The target is a histidine phosphatase family protein from Peptoniphilaceae.

Target sequence: MKIYFIRHGEAEIYADDDFKRKLTTLGKKKLEESFKAFAKNLKDKRSFKIYSSPLERAKETAEILAKHLDSTYEVKDYLAGGRIKDILKTLDKDDNYIFVSHEPFISNWIYQLTGDMKIISRGSINLVEIDPKEFTE

Starting antibody Fv: VH: QVQLVQSGAEVKKPGASVKVSCKAFGYTFTDALIHWVRQAPGQGLEWVGWIGIEIGKTRYAQKFQGRVTMTRDTSISTAYMELSRLRSDDTAVYYCARIGPMFLGPLNVYWGQGTMVTVSS VL: DIQMTQSPSSVSASVGDRVTIACQASQSIGGWLNWYQQRPGKAPQLLIYKANNLQSGVPSRFSGSGSGTDFTLTINSLQPEDFATYYCQQHEEGPVTFGGGTKLEIK

This is the structural model for those sequences.
């Protein structure tokens, strides 16, 4: 099973409501270029389910991604700061996943899944390969 | 306050097994990795492996693969390390530690007091 | 596995001296490096995390620097309580690895 963790793209520095803080114009342009390249190199792109945090900058990132994958995305509230167990309950052994979320949650989830520390930059695409049998309830 | 408390010292014969416990107090146990690290007398620190507490995933150093088993009981906030087929060069202090992502300083690195395991014929 | 090379293995110094301890990684670890102080018979204690961030309660005479593969722990104006063994530790990847240690002894 392949899981991609994507940190939302570059966002505005300030907004009155952080929940509605949006991507910058440059942030969107960078995502268009990187996600075009990602989609070109991704094998079996229809096997991926796309989930996003409810925060606006994450949804905007997921929308750009879904366009390039000729797919749709679904919002999951736990991607705004949930536990790794919430992610594991979502998984079906026959599917691959893309989760659009935030720091510090992505780095902590990757650490719990792999033991690896990674610098997670805005707009980055971070692959984790797992065996679903290792994570049974 | 976060604290890791380990089981007491053990004396074993070669070929036996030892199981060391590590009980956590004062933090959410289930969202952590617990690392096991040993130190032979007069020697440096050597990583043995880790266990993911919430999901039960383990990773072991190649040197210990096949001889070490790490488990946990989330109901009592306790991690375990079992080392089998003991040899004299397994004599060491065994530490459990939470060595996690460094988003927050002191809340991410905690060490148990250590458990002396002596293997002698 | 990322190997950590620590130097020197021991150093003799006097109270008031400045001491520098080096740590080198076999590949880039970014800034994912910790420094520990260990007194005899005690567990290691965190001094510095993420290469250059001082742990709460650690005196300002301790400092860390470096990124990538080369890192330095500096102790300015040594105090009697600073005579201990020091370890660097990477946590860029899952098998965490330690330097061999530097024993700091009173001259």
């Amino acid at each position: 099973m392949k899981i991609y963790f994507i940190r939302h793209g570059e966002a505005e520095i300030y907004a009155d409501d952080d929940f509605k803080r949006k991507l910058t114009t440059l942030g969107k342009k960078k995502l268009e270029e990187s996600f075009k390249a990602f989609a070109k190199n991704l094998k079996d792109k229809r096997s991926f389910k796309i989930y996003s945090s409810p925060l606006e900058r994450a949804k905007e990132t997921a929308e750009i991604l879904a366009k390039h994958l000729d797919s749709t995305y679904e919002v999951k509230d736990y991607l705004a700061g949930g536990r790794i167990k919430d992610i594991l309950k979502t998984l079906d052994k026959d599917d691959n996943y893309i989760f659009v979320s935030h720091e510090p949650f992505i780095s902590n989830w990757i650490y719990q899944l792999t033991g690896d520390m990674k610098i997670i930059s805005r707009g980055s695409i971070n692959l984790v390969e797992i065996d679903p049998k290792e994570f049974t309830e | 306050q976060v604290q890791l408390v380990q089981s007491g010292a053990e004396v074993k014969k070669p070929g036996a097994s030892v199981k060391v416990s590590c009980k956590a107090f004062g933090y959410t146990f289930t969202d952590a990795l617990i690392h096991w690290v040993r130190q032979a007398p007069g020697q440096g620190l050597e990583w043995v492996g880790w266990i993911g507490i919430e999901i039960g995933k383990t990773r072991y150093a190649q040197k210990f693969q096949g001889r070490v088993t790490m488990t946990r009981d989330t109901s009592i906030s306790t991690a375990y390390m079992e080392l089998s087929r003991l040899r004299s060069d397994d004599t060491a202090v065994y530490y459990c530690a939470r060595i996690g992502p460094m988003f927050l300083g002191p809340l991410n690195v905690y060490w148990g007091q250590g458990t002396m395991v002596t293997v002698s014929s | 596995d990322i190997q950590m090379t620590q130097s020197p293995s021991s150093v003799s110094a006097s109270v008031g001296d400045r001491v520098t301890i080096a740590c080198q990684a076999s590949q880039s670890i970014g800034g994912w490096l910790n420094w520990y102080q260990q007194r005899p018979g005690k567990a290691p204690q965190l001094l510095i995390y993420k290469a250059n961030n001082l742990q709460s309660g650690v005196p300002s005479r301790f400092s860390g620097s470096g990124s990538g593969t080369d890192f330095t722990l500096t102790i300015n104006s040594l105090q009697p309580e600073d005579f201990a063994t020091y370890y660097c530790q990477q946590h860029e990847e899952g098998p965490v690895t330690f330097g061999g240690g530097t024993k700091l002894e009173i001259k």

Every statement about binding here, like every structure, comes from prediction rather than measurement.

Round 1 swaps heavy H35->Y in CDR-H1, with residues numbered sequentially along each chain. The variant is predicted to engage the target far less strongly than the start, which remains the working design. The histidine only grazes target Y111, yet with tyrosine the complex cannot be modelled reliably. One possibility is that the larger ring does not fit here.

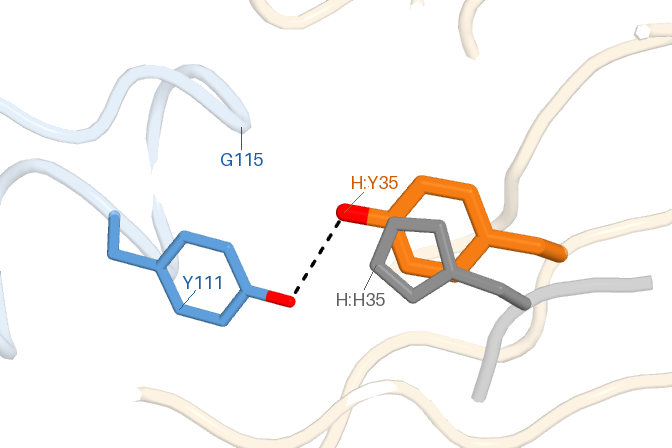
Heavy H35->Y near target Y111 and G115, with the old side chain in gray, the new one in orange and target residues in blue. Each close-up shows one of several predicted models, with close polar atoms joined by dashes; only those that persist from model to model count as bonds in the text.

Following heavy L33->G in round 2, predicted binding is greatly reduced. This CDR-H1 leucine rests against target Y111 and Q112, and the glycine variant has no trustworthy placement on the target. Removing the side chain probably leaves a gap and may also loosen the loop. Leucine stays.

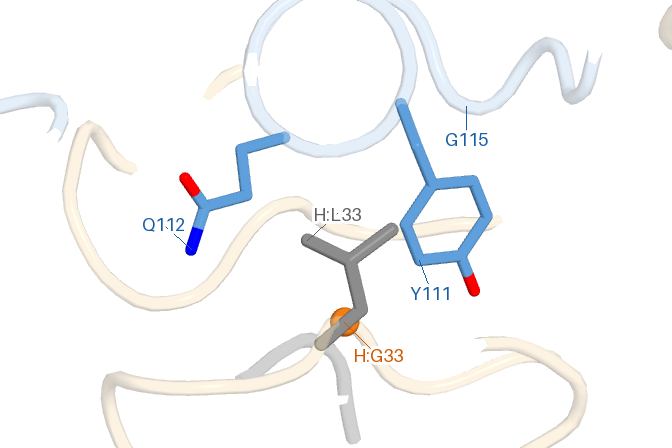
Heavy L33->G beside target Y111, Q112 and G115.

Round 3 tries light W32->S, and predicted affinity stays about the same. The CDR-L1 tryptophan covers target M117 and I119, whereas serine only brushes M117. Light E92 and G94 lose backbone hydrogen bonds to target M117 and G115, and heavy F103 leaves target N108. A new bond from light H91 to the backbone of target M117 may partly compensate. The swap is not kept.

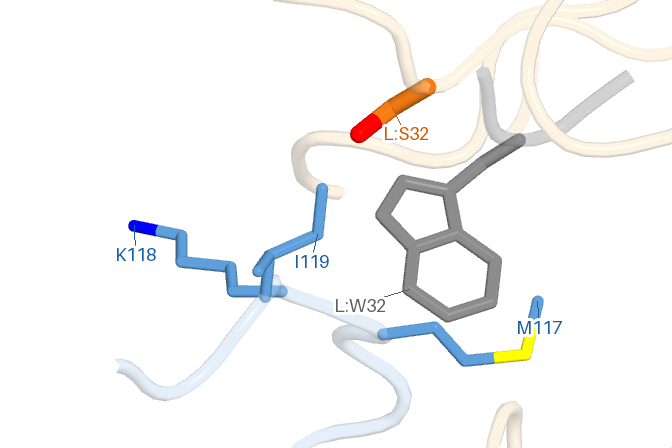
Light W32->S beside target M117, K118 and I119.

Round 4 pairs heavy G100->S with heavy F103->V in CDR-H3, and the binder is expected to hold the target about as tightly as before. Position 100 gives up a faint contact with target Y111. Phenylalanine spans target P104, S107 and N108, while the shorter valine reaches only P104, and the same two light-chain backbone bonds disappear. The aromatic ring seems dispensable, at least in this pairing. Neither swap is carried forward.

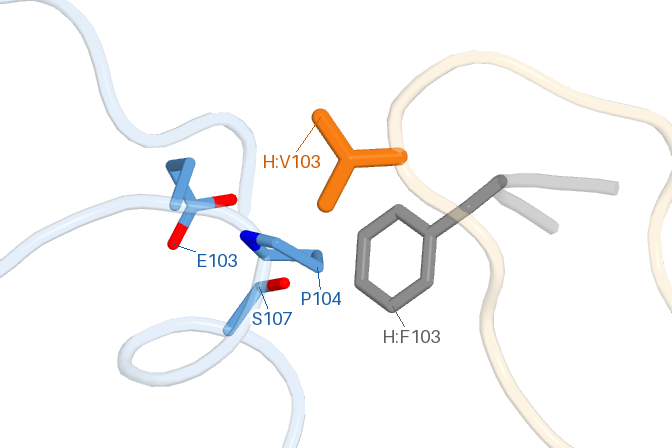
Heavy F103->V near target E103, P104 and S107, with the old binder laid onto the new pose.

The heavy G100->K variant of round 5 is predicted to engage the target about as strongly as the working design. Glycine skims target Y111, and lysine merely skims Y111 and N108. Elsewhere, heavy E54 settles against target R83, heavy R59 bonds to the backbone of target T114, and heavy F103 trades target N108 for E103, while the two light-chain backbone bonds are again lost. These shifts may cancel out, and glycine stays.

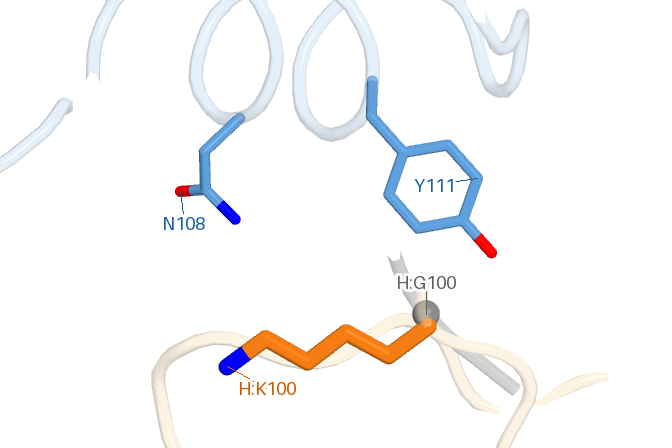
Heavy G100->K beside target N108 and Y111.

Following heavy L107->A and light E93->S in round 6, predicted binding is enhanced. Heavy position 107 in CDR-H3 has no lasting target contact with either side chain. Light position 93 in CDR-L3 stays at the fringe of target G115 and D116, and heavy F103 loses target N108, so the contacts do not explain the gain. Removing a negative charge near target D116 could ease repulsion, but neither swap can be credited alone. Both enter the working design.

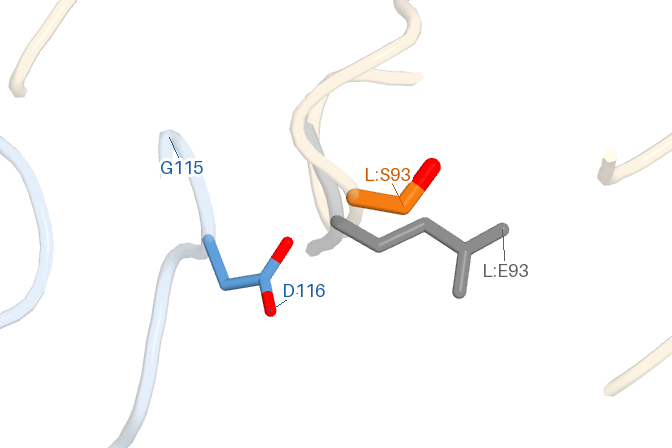
Light E93->S beside target G115 and D116.

Round 7 combines light H91->K and light E92->G in CDR-L3, and predicted affinity goes down. Lysine keeps the histidine's contact with target M117, adds one with Y111 and bonds to the backbone of G115. Glycine, however, loses the backbone hydrogen bond that light E92 makes with target M117, and heavy F103 shifts from target M117 to P104. A more flexible loop or a partly buried lysine charge might outweigh the new contacts. The pair is dropped.

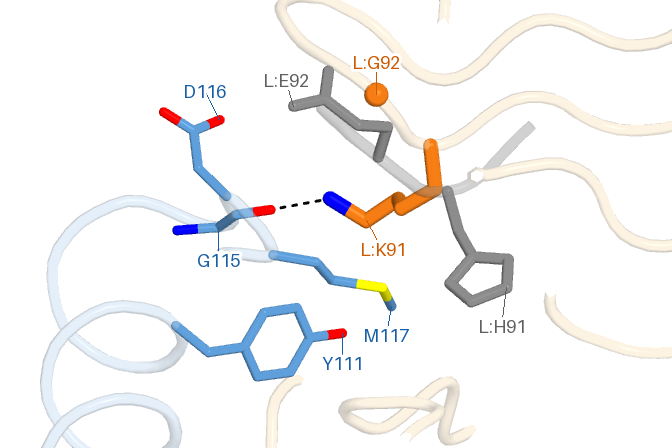
Light H91->K and E92->G with target Y111, G115, D116 and M117.

In round 8, light N53->T is expected to leave the binder holding the target about as tightly. Neither asparagine nor threonine makes a persistent target contact from this CDR-L2 position, which fits an uneventful exchange of small polar residues outside the interface. The working design is unchanged.

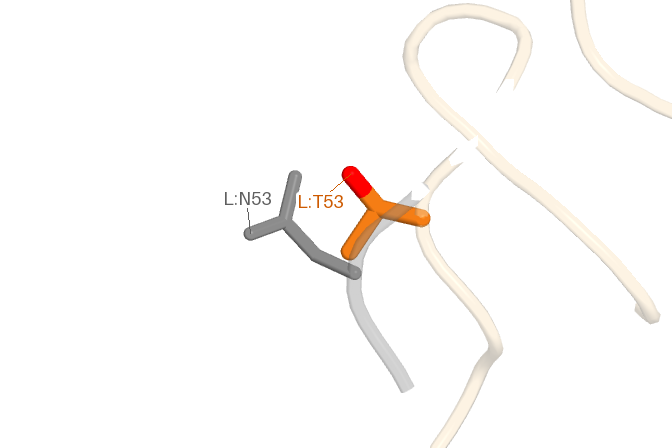
Light N53->T, with no target residue close enough to be drawn.

The light W32->Y variant of round 9 is predicted to engage the target less strongly than the working design. Tryptophan now lies against target M117, and tyrosine lies against both M117 and I119, so the contacts do not account for the loss. Nor is size a sufficient explanation, since the much smaller serine is tolerated in the starting design. Tryptophan stays.

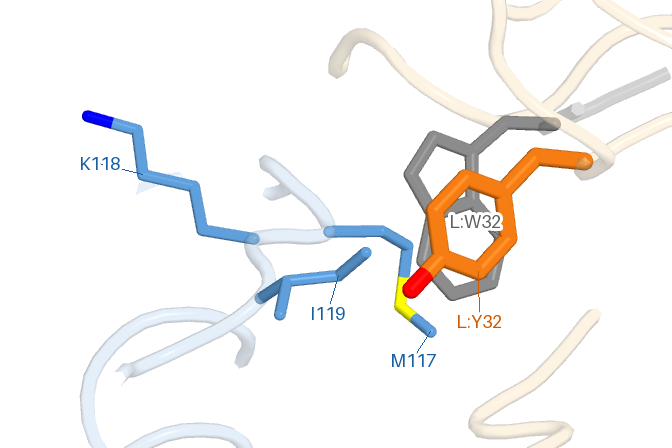
Light W32->Y beside target M117, K118 and I119.

Following heavy L33->D and heavy K57->I in round 10, predicted binding is sharply reduced. Beforehand, the leucine sits against target Y111, while the CDR-H2 lysine lies along target L113, E134 and F135, bonding to the L113 backbone and forming a salt bridge with E134. Afterwards, no dependable pose emerges. Isoleucine cannot make those polar bonds, and aspartate would be costly to bury against an aromatic ring, so either swap or both could be responsible. Neither is kept.

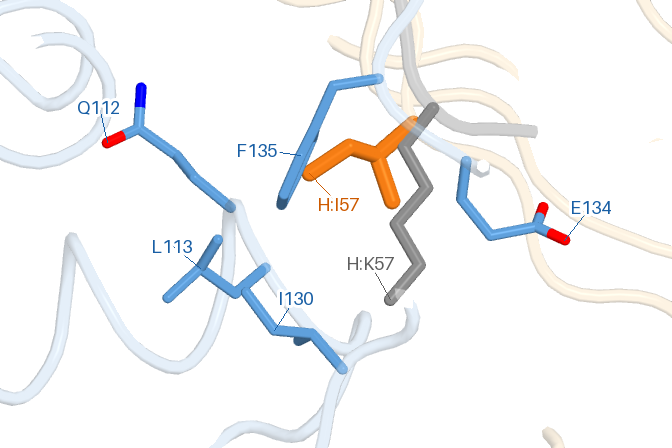
Heavy K57->I with target Q112, L113, I130, E134 and F135.

Round 11 tries heavy H35->V, and predicted affinity goes down steeply. The histidine's marginal contact with target Y111 disappears, which seems too little to explain so large a fall. Since both tyrosine and valine fare badly, the histidine's shape and polarity may support the surrounding binding loops. It stays in place.

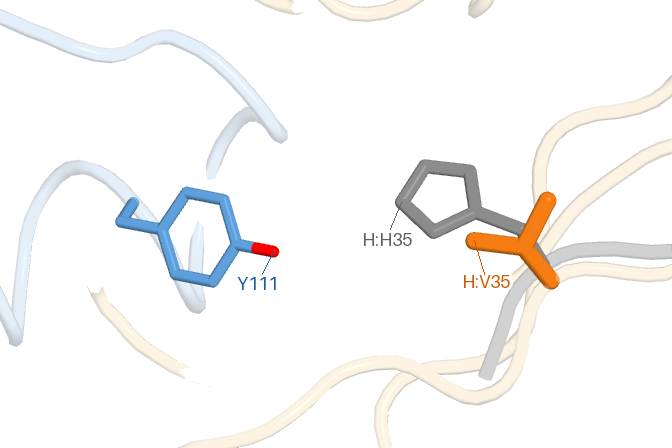
Heavy H35->V near target Y111.

Round 12 makes heavy G56->S and light E92->Y, which are expected to leave the binder holding the target less tightly. In CDR-H2, glycine grazes target E134 and T136, and serine grazes E134 and E137. The tyrosine preserves the backbone bond to target M117, and heavy F103 regains target N108. These contacts offer no clear cause, and the two swaps' effects cannot be separated. Both are set aside.

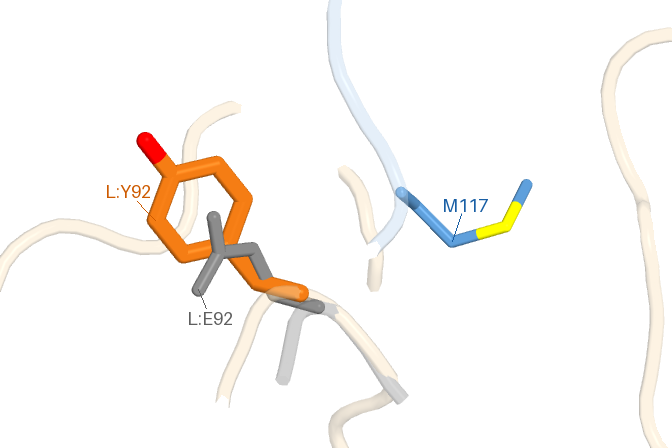
Light E92->Y beside target M117.

The light G94->L variant of round 13 is predicted to engage the target far less strongly than the working design. This CDR-L3 glycine hydrogen-bonds through its backbone to target D116, whereas the leucine variant cannot be placed with any certainty. Glycine probably allows a close approach or a backbone turn that a bulky side chain prevents, and it is retained.

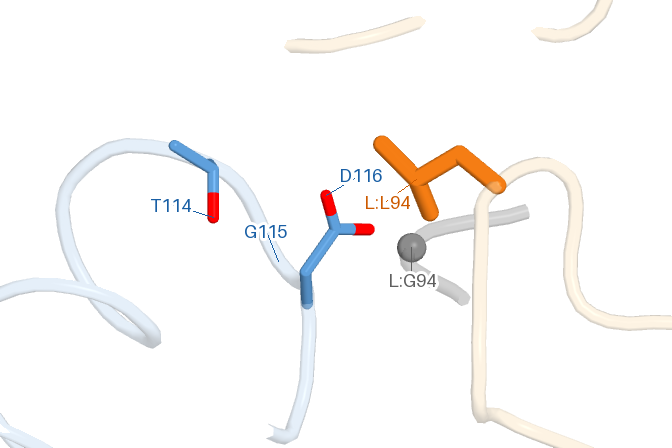
Light G94->L near target T114, G115 and D116.

Following light S93->K in round 14, predicted binding is enhanced. Both serine and lysine make only glancing contact with target G115 and D116, so no new bond explains the gain in this model. Attraction between lysine and the acidic D116 is plausible, because charges act at a distance. It also fits the progression from glutamate through serine to lysine, although that first step includes a second swap. Lysine joins the working design.

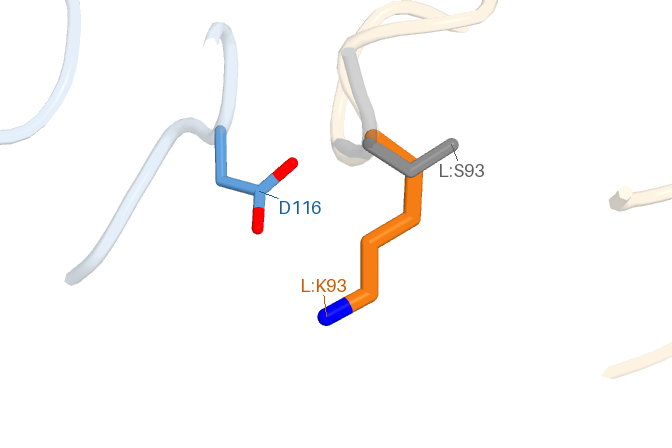
Light S93->K beside target D116.

Round 15 combines heavy D31->Q with light W32->E, and predicted affinity goes down sharply. In CDR-H1, aspartate only brushes target N108 and Q112, while glutamine bonds to N108 and rests on Q112. Heavy T30 also gains a bond to target R83. Meanwhile, glutamate gives up the tryptophan's packing against target M117 and scarcely reaches I119, heavy F103 moves from target M117 to P104, and light G94 loses a backbone bond to target G115. A charge beside the hydrophobic M117 and I119 may cost more than a neutral serine does, though the pairing leaves the cause open. Both swaps are discarded.

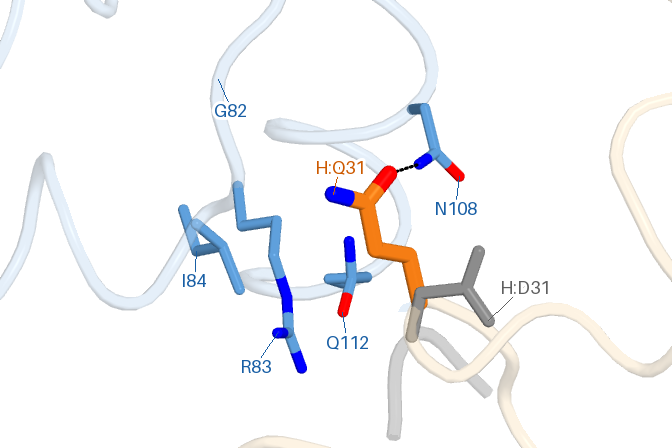
Heavy D31->Q with target G82, R83, I84, N108 and Q112.

In round 16, heavy L33->H is expected to leave the binder holding the target more tightly. Leucine simply leans on target Y111. Histidine packs against Y111 and Q112 and hydrogen-bonds to both of their backbones, while its own backbone also bonds to Y111. The backbones of heavy T30 and D31 gain bonds to target Q112. In exchange, heavy I99 loses its bond to target Y111, and heavy W50 and light G94 lose contacts with target G115. Histidine seems to suit the site by supplying both the bulk that glycine lacks and the polar groups that leucine lacks. The swap is kept.

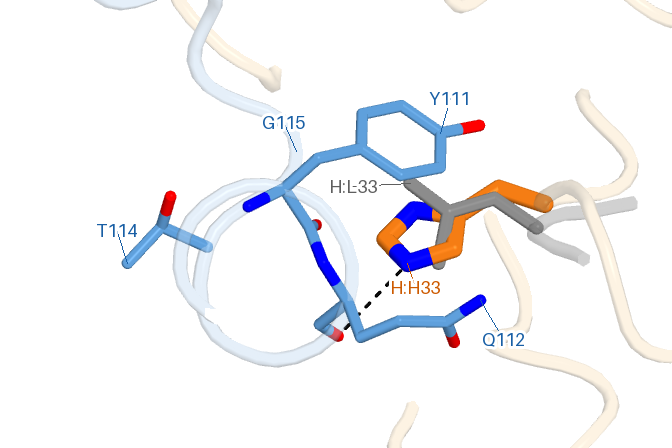
Heavy L33->H with target Y111, Q112, T114 and G115.

The best design overall carries heavy L33->H, heavy L107->A and light E93->K. It is predicted to bind far better than the start, and its interface is modelled with confidence.

Final sequence: VH: QVQLVQSGAEVKKPGASVKVSCKAFGYTFTDAHIHWVRQAPGQGLEWVGWIGIEIGKTRYAQKFQGRVTMTRDTSISTAYMELSRLRSDDTAVYYCARIGPMFLGPANVYWGQGTMVTVSS VL: DIQMTQSPSSVSASVGDRVTIACQASQSIGGWLNWYQQRPGKAPQLLIYKANNLQSGVPSRFSGSGSGTDFTLTINSLQPEDFATYYCQQHEKGPVTFGGGTKLEIK

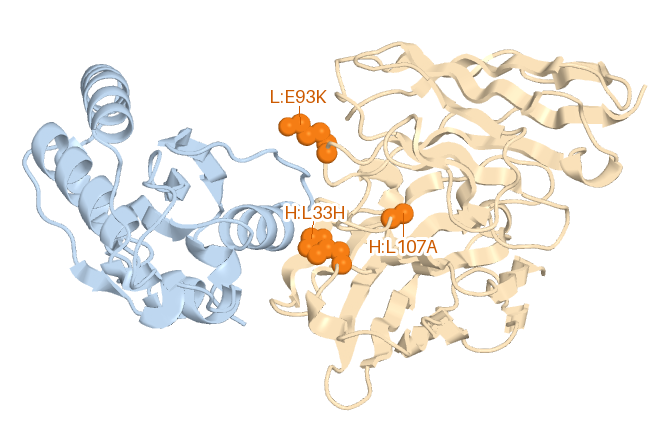
The whole final complex, with the target in pale blue, the binder in pale orange and the side chains that differ from the start as orange spheres.

The predictions favor a binder that grips the target from Y111 to M117 through close packing and hydrogen bonds to the backbone. Of the residues tried at heavy position 33, histidine does this best, assisted by the backbones of heavy T30 and D31. In CDR-L3, they favor glycine at light 94 and a positive charge at light 93, where lysine forms a salt bridge with target D116 in the final model. Target M117 is surrounded by the rings of heavy P101 and F103 and light W32 and H91, and its backbone pairs with that of light E92. Even so, heavy 103 and light 32 each tolerate a smaller residue in one variant.

CDR-H2 supplies matching charge and hydrophobic surface. Heavy E54 and K57 pair with target R83 and E134, heavy I55 sits against target I84, L88 and L113, and heavy W50 covers target T114. None of these is swapped alone, so their value is inferred from the modelled contacts.

The predictions disfavor tyrosine or valine at heavy 35, glycine at heavy 33, leucine at light 94 and tyrosine at light 32. Paired swaps also suggest caution with acidic residues at heavy 33 or light 32, and with replacing heavy G56 or K57, or light H91 or E92. Added contacts alone are a poor guide, since several variants gain them and are still predicted to bind less well.